Scientist: Which surface of the target does this nanobody cover?

Colleague: A largely nonpolar patch of strands and neighboring loops on a CENP-V/GFA domain-containing protein from Alphaproteobacteria. All structures and binding effects here are computed, with no experimental test behind them.

Scientist: The target sequence is MSTRPIHEGGCLCGQVRYSFAGDPLLVAVCHCRNCQKQSGAPFSLVGAVADADYAESGETRVFVDHGESGAAVDRHFCPQCGSPIRSMAAALPGLTIVKMGTLDRPDQWPPVLEAYCDSAAQWMPALAQQRFPRSNIEA

The starting nanobody is EVQLVESGGGLVQPGRSLTLSCAASGFSIRYIPMGWYRQAPGKQRELVAAISLDNTAYADSVKGRFTISRDNAKNSIYLQMNSLRPEDTALYYCAALVITGGLSYYWGQGTQVTVSS

Computed backbone of the complex, before any changes:
């Protein structure tokens, strides 16, 4: 039995705070157009964390988005300051997708892969060794 | 073609152990988070355990009893299930976390685990 370290973050104005235990299951860059628009940057840096390890206080507002498959993606943001906090996808039961730039210490985990590199800004350098034109697996 | 094939399920008595295996083909699991989910009759599919390159996560109900592991050379993940209880009875699914314009899972077909006297 071991105690995993707790990592904390939150929105710009501070009314949304969160924590999660242990390392994220995945830290990845997504260059898809929805991630570009939602983040306000030419990509989104996301971390997957099990719901059982995630806790949050404060109030988020939800924008209901849809992935390319048509499945719902609930994008949670702070209604006071606009910071994107997390996404909850119907296709991912049990996972919280954290916007990693909102961590109090955001430099702990470099991305291990990049997806949708076909949509990446042409001036972006590679950020991870594993780079995929689209999905991280072929179907 | 992408496939996830689970095996190792069966009927066991309470307190016994089983090891589930999931063999992946058509892609490498090395950089893809993998997981085990389970679904009991009349219930929603729930996360049991997940594994990434550097981390694991477990549902509270299985912590200390179940262990997920990965063998990149065999392109497979495993679930060691110890101290099995009747409430562990379920269809167990292997899943791969996929990025396809968003995050989703690619699912295996499932393997049945039944814990009964």
């Amino acid at each position: 039995m071991s105690t995993r370290p707790i990592h904390e973050g939150g929105c710009l104005c501070g009314q949304v705070r969160y924590s999660f235990a242990g390392d994220p299951l995945l830290v990845a860059v997504c260059h898809c157009r929805n991630c570009q628009k939602q983040s306000g940057a030419p990509f989104s840096l996301v971390g997957a964390v099990a719901d059982a390890d995630y806790a949050e206080s404060g109030e988020t507002r939800v924008f209901v988005d849809h992935g390319e498959s048509g499945a719902a993606v609930d994008r949670h943001f702070c209604p006071q300051c606009g910071s994107p906090i997390r996404s909850m996808a119907a296709a991912l039961p049990g996972l919280t997708i954290v916007k990693m730039g909102t961590l109090d210490r955001p430099d702990q985990w470099p991305p291990v892969l990049e997806a949708y590199c076909d949509s990446a800004a042409q001036w972006m350098p590679a950020l991870a060794q594993q780079r995929f034109p689209r999905s991280n697996i072929e179907a | 073609e992408v496939q996830l094939v689970e095996s190792g399920g069966g009927l066991v008595q309470p307190g016994r152990s089983l090891t589930l295996s999931c063999a992946a083909s058509g892609f490498s699991i090395r950089y893809i988070p993998m997981g085990w989910y389970r679904q009991a009759p009349g219930k929603q599919r729930e996360l049991v355990a997940a594994i990434s390159l550097d981390n694991t996560a477990y549902a509270d109900s299985v912590k200390g009893r179940f262990t997920i592991s990965r063998d990149n050379a065999k392109n497979s993940i495993y679930l060691q299930m110890n101290s099995l209880r009747p409430e562990d009875t379920a269809l167990y699914y292997c899943a791969a976390l996929v990025i396809t314009g968003g995050l989703s899972y690619y699912w295996g077909q499932g393997t049945q685990v039944t814990v009964s006297s």

Numbering runs sequentially along each chain, not by an antibody scheme. What does G101F in CDR3 do?

Colleague: Predicted binding is about the same. Glycine makes a backbone hydrogen bond to target Y116. Phenylalanine keeps it and adds contacts with target C32 and E68, but binder I99 and T100 lose hydrogen bonds, perhaps offsetting the gain. The start remains the incumbent, the design each candidate is built on and compared with.

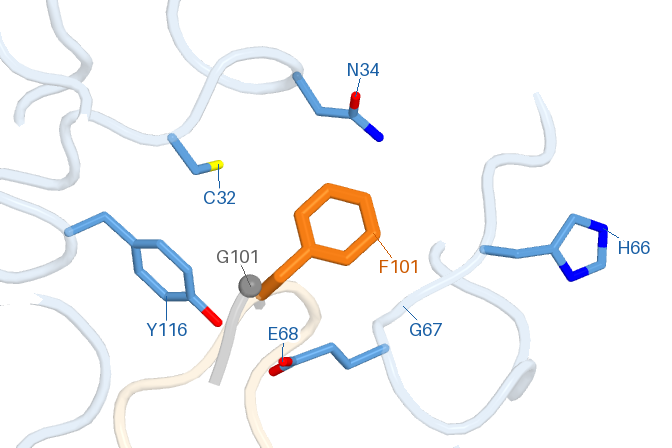
G101F near target C32, E68 and Y116, with the old residue gray, the new one orange and the target blue. Each close-up shows one of several predicted models, with close polar atoms joined by dashes; the text follows the consensus of the predictions, so the two can differ.

Scientist: And F27M/I32Y in CDR1?

Colleague: The pair is computed to be neutral. Both original residues rest against target I137, whereas methionine finds no stable partner and tyrosine only grazes target Q130. Those contacts with I137 seem dispensable here.

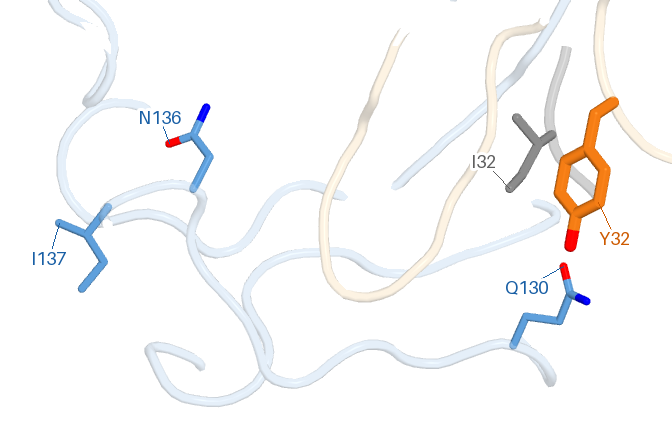
I32Y beside target Q130, N136 and I137.

Scientist: What about A57I in CDR2?

Colleague: No real change is predicted. Alanine skims target L25, A50 and D53, while the larger isoleucine settles against that alanine, A50, without evident benefit.

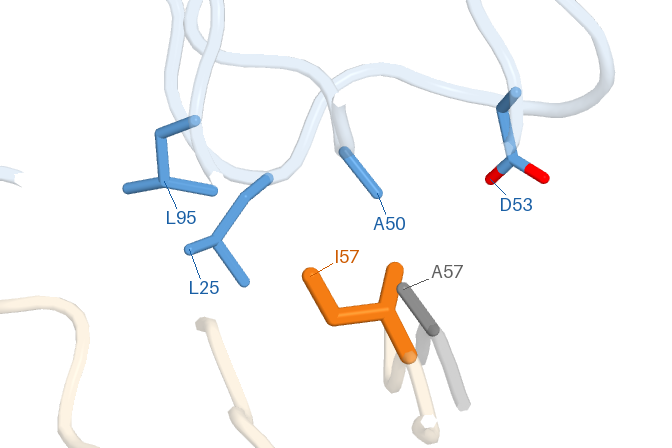
A57I with target L25, A50 and D53.

Scientist: How does I32L/S52A fare?

Colleague: It is computed to match the incumbent. Leucine gives up target I137. In CDR2, alanine still touches target L25 but lacks the hydroxyl that bonded to its backbone, suggesting that this bond contributes little.

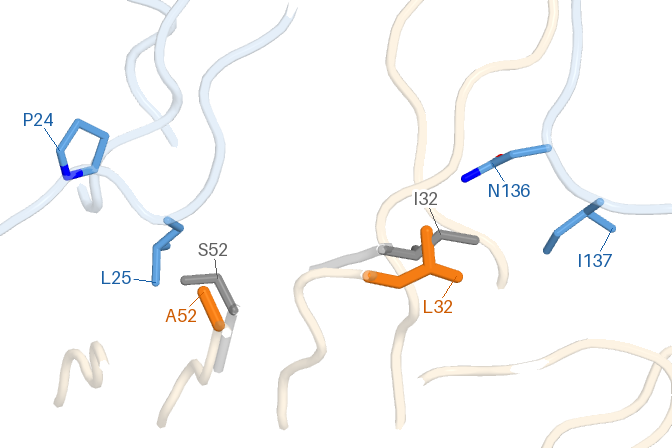
I32L/S52A with target P24, L25, N136 and I137.

Scientist: And G101L?

Colleague: Predicted binding holds steady, so the start stays. Leucine reaches target C32 and E68 but loses the bond to Y116. Neither large hydrophobic replacement outdoes glycine.

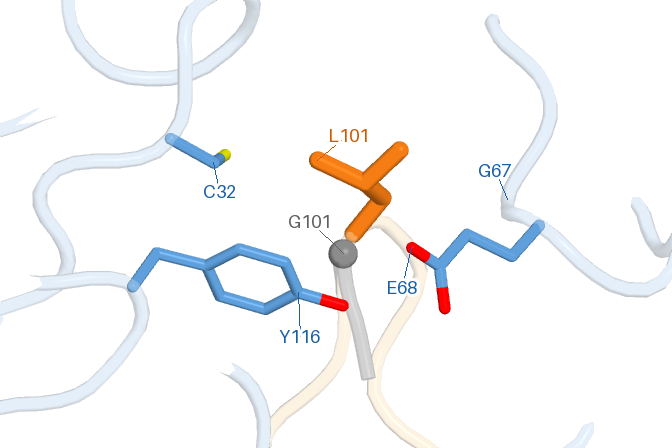
G101L near target C32, E68 and Y116.

Scientist: What does P33V do in CDR1?

Colleague: It is predicted to improve binding and is carried forward. Proline contacts target L26, while valine spans both L25 and L26, plausibly burying more of these nonpolar strand residues. Binder N55 also moves its hydrogen bond from the backbone of target D23 to that of P24.

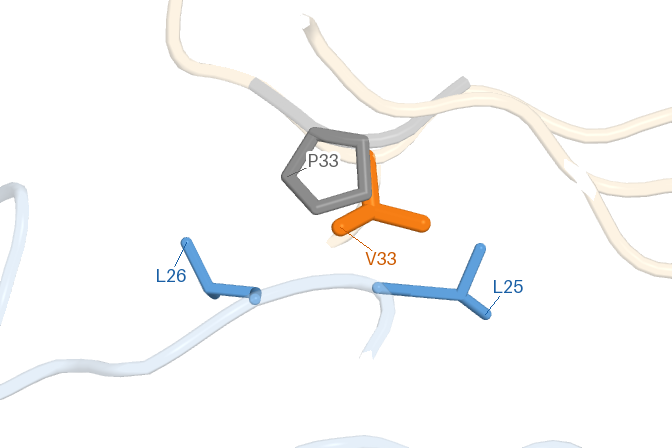
P33V beside target L25 and L26.

Scientist: What about L103I in CDR3?

Colleague: This replacement is computed to be strongly favorable and joins the incumbent. Leucine lies against target L92 and I97; isoleucine keeps I97 and reaches V73, S87, M88 and A89. Branching nearer the backbone may fit this surface better. Binder Y31 also gains target L113, F132 and N136, while binder I99 loses target A115 and N136, so the effect may extend beyond one side chain.

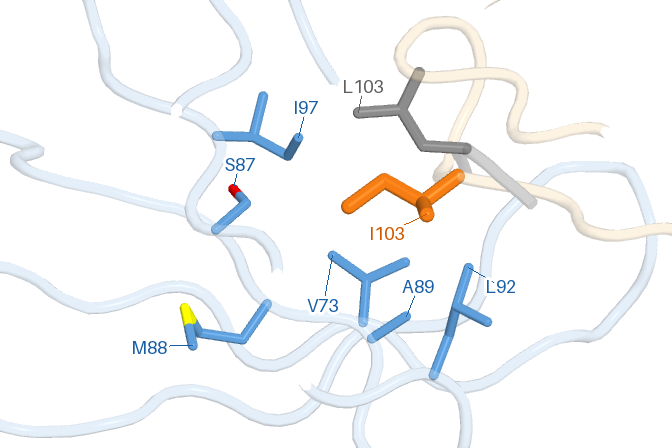
L103I among target V73, S87, M88, A89, L92 and I97.

Scientist: And Y31V/I51D?

Colleague: The pair is predicted to impair binding severely. In CDR1, valine retains target Q130 but loses tyrosine's contacts with L113 and F132 and the backbone bond to N136. Binder I51 in CDR2 hardly meets the target, so a charge there might instead disturb the nanobody's own packing. Either replacement could be responsible.

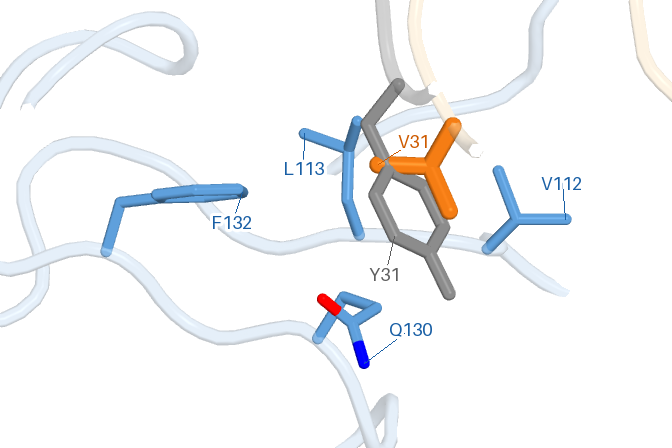
Y31V with target L113, Q130 and F132.

Scientist: How does Y106F in CDR3 compare?

Colleague: It is neutral in the predictions. Either ring lies against target I137, so the hydroxyl appears unnecessary.

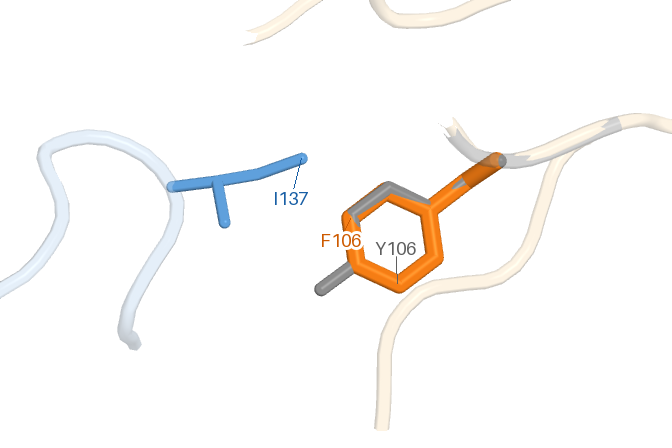
Y106F beside target I137.

Scientist: What about I99V/Y105S in the same loop?

Colleague: This candidate is predicted to improve binding and becomes the incumbent. Valine keeps target A48 and I97 and exchanges L26 for L92. Serine replaces tyrosine's packing against target A91 and L92 with a hydrogen bond to the A91 backbone. Binder L53 gains target V112, and binder W107 gains target P93. Smaller side chains may let the loop seat better, though neither replacement can be credited alone.

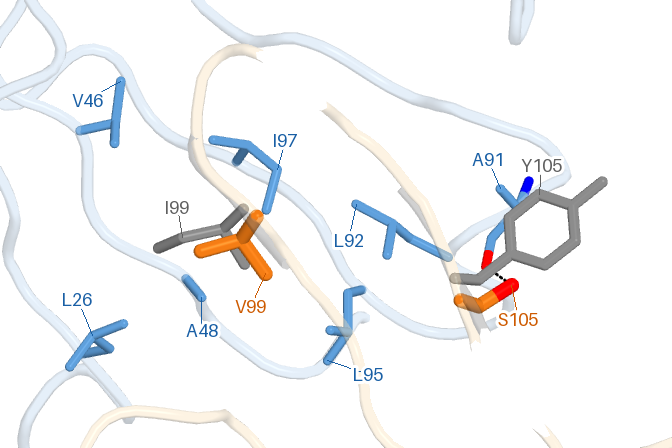
I99V/Y105S with target L26, A48, A91, L92 and I97.

Scientist: And F27Y/S105L?

Colleague: That combination is computed to be strongly unfavorable. Binder position 27 still meets target I137, while leucine trades the bond to target A91 for contact with L92 and P93. The nanobody shifts, and its Y31 loses target L113, F132 and N136. Bulk at 105 may drive the movement, but the pair leaves that uncertain.

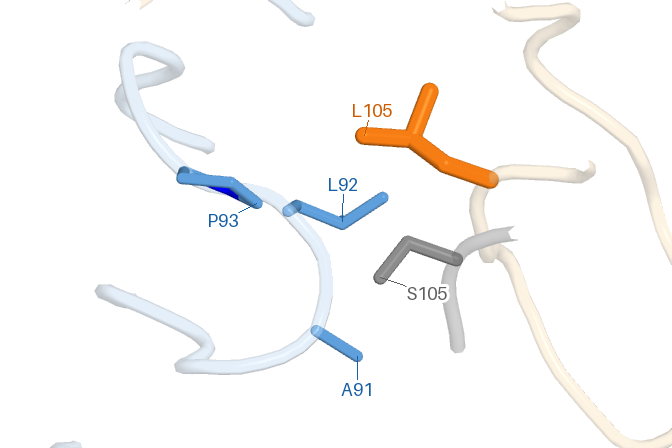
S105L beside target A91, L92 and P93.

Scientist: What happens with S105F/Y106R?

Colleague: It is predicted to impair binding greatly. Phenylalanine touches target L92 but cannot supply serine's bond to A91. Arginine still reaches target I137, though it brings a charge near that nonpolar residue. Binder W107 also loses target P93. Losing serine is again a suspect, without being isolated.

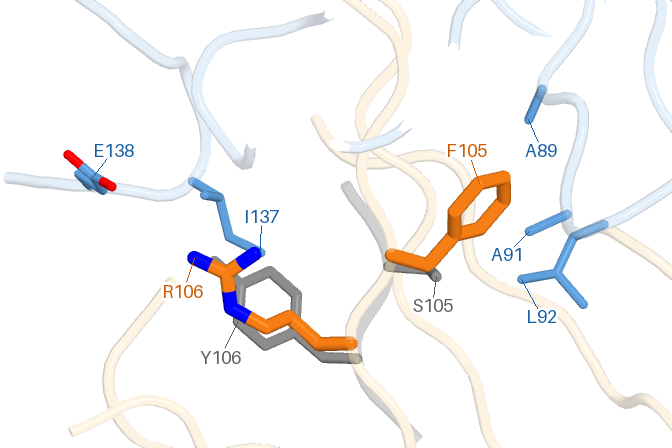
S105F/Y106R with target A91, L92 and I137.

Scientist: And T100V/Y106W?

Colleague: Computed binding is essentially unchanged. Valine gives up threonine's hydrogen bond to target N136, keeps C30 and A115, and adds A28 and V46, possibly an even trade. Tryptophan maintains the contact with target I137.

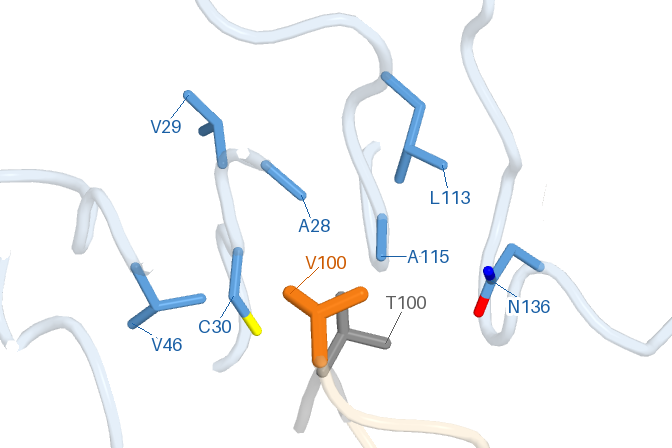
T100V among target A28, C30, V46, A115 and N136.

Scientist: How does A57Y/V99Y fare?

Colleague: The prediction is a tie with the incumbent. Binder Y57 contacts target A50 and D53 instead of L25. Binder Y99 keeps target A48 and I97 and hydrogen-bonds to the backbones of L25 and L26. The contacts do not explain why these additions bring no gain.

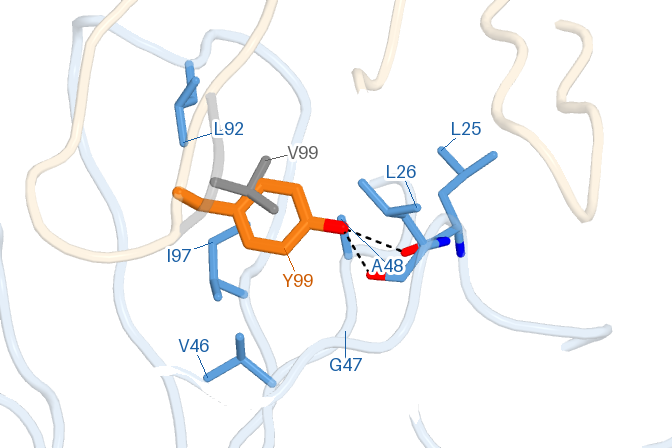
V99Y with target L25, L26, A48 and I97.

Scientist: What about Y31F?

Colleague: It is computed to be neutral. Phenylalanine preserves the contacts with target L113, Q130 and F132 and the backbone bond to N136, suggesting that the ring suffices without its hydroxyl.

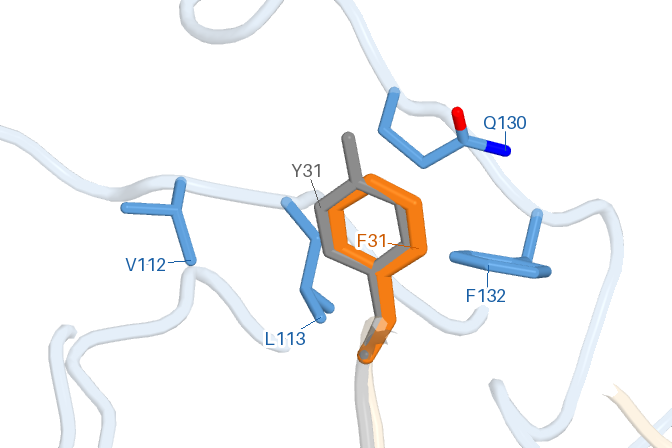
Y31F near target L113, Q130 and F132.

Scientist: And L97W/T100L in CDR3?

Colleague: Together they are computed to be highly unfavorable. Tryptophan keeps target L92 but loses L95. Leucine at 100 forfeits target C30, A115 and the bond to N136, merely brushing Y116. One or both may be too bulky; the lost bond alone seems insufficient, since the candidate with valine at 100 tolerates its absence.

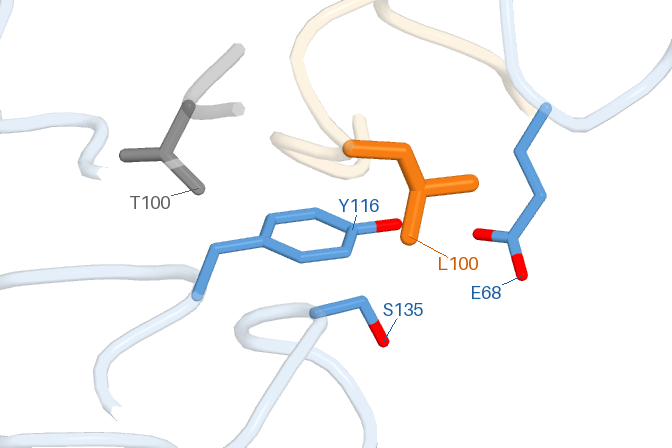
T100L near target E68, Y116 and S135, with the old binder laid onto the new pose.

Scientist: What does I32L do alone?

Colleague: It leaves predicted binding much as it is, and the incumbent stands. Both isomers contact target N136 and I137, so they appear interchangeable here.

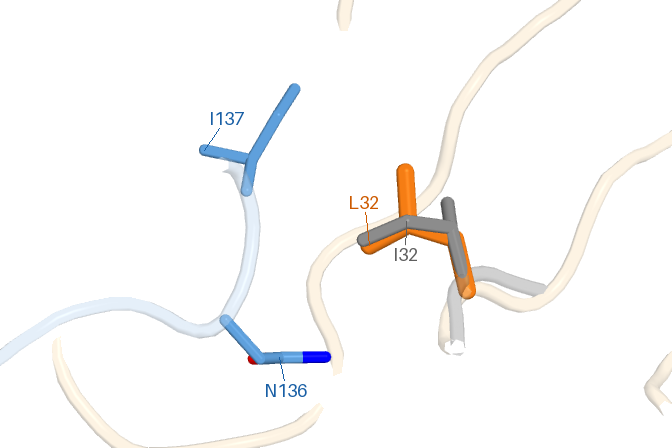
I32L beside target N136 and I137.

Scientist: Which design ranks best overall?

Colleague: The one carrying P33V/I99V/L103I/Y105S, a set predicted to improve binding greatly over the start, with a confidently modelled interface. Its sequence is EVQLVESGGGLVQPGRSLTLSCAASGFSIRYIVMGWYRQAPGKQRELVAAISLDNTAYADSVKGRFTISRDNAKNSIYLQMNSLRPEDTALYYCAALVVTGGISSYWGQGTQVTVSS

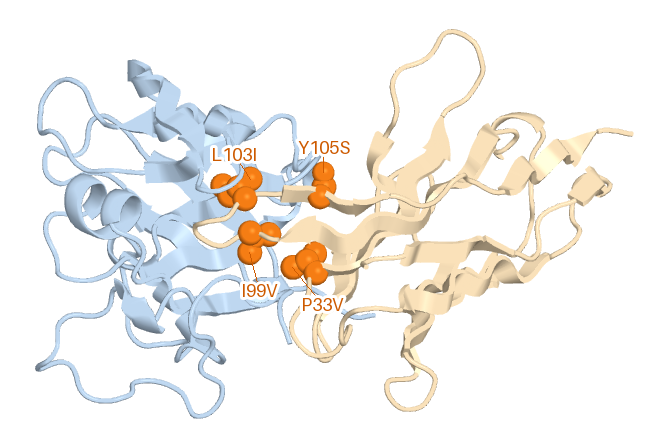
The final complex, with the target pale blue, the binder pale orange and side chains that differ from the start as orange spheres.

Scientist: So what does this target want from a binder?

Colleague: The predictions favor nonpolar side chains of the right shape: valine at binder 33 over target L25 and L26, and isoleucine at binder 103 near target V73 and L92. Binder L97 and V99 cover target A48, L92, L95 and I97 between them, while the nanobody's framework Y37 and W107 meet target P93. Evidence from paired replacements also points to serine at binder 105, bonded to the target A91 backbone, an aromatic ring at binder 31, and compact threonine or valine at binder 100.

The predictions disfavor candidates that put bulk back at 105, enlarge 97 and 100 together, or combine a small residue at 31 with a charge at 51. Larger side chains at binder 57 or 101 find target partners but bring no computed advantage, so fit appears to matter more than added contact.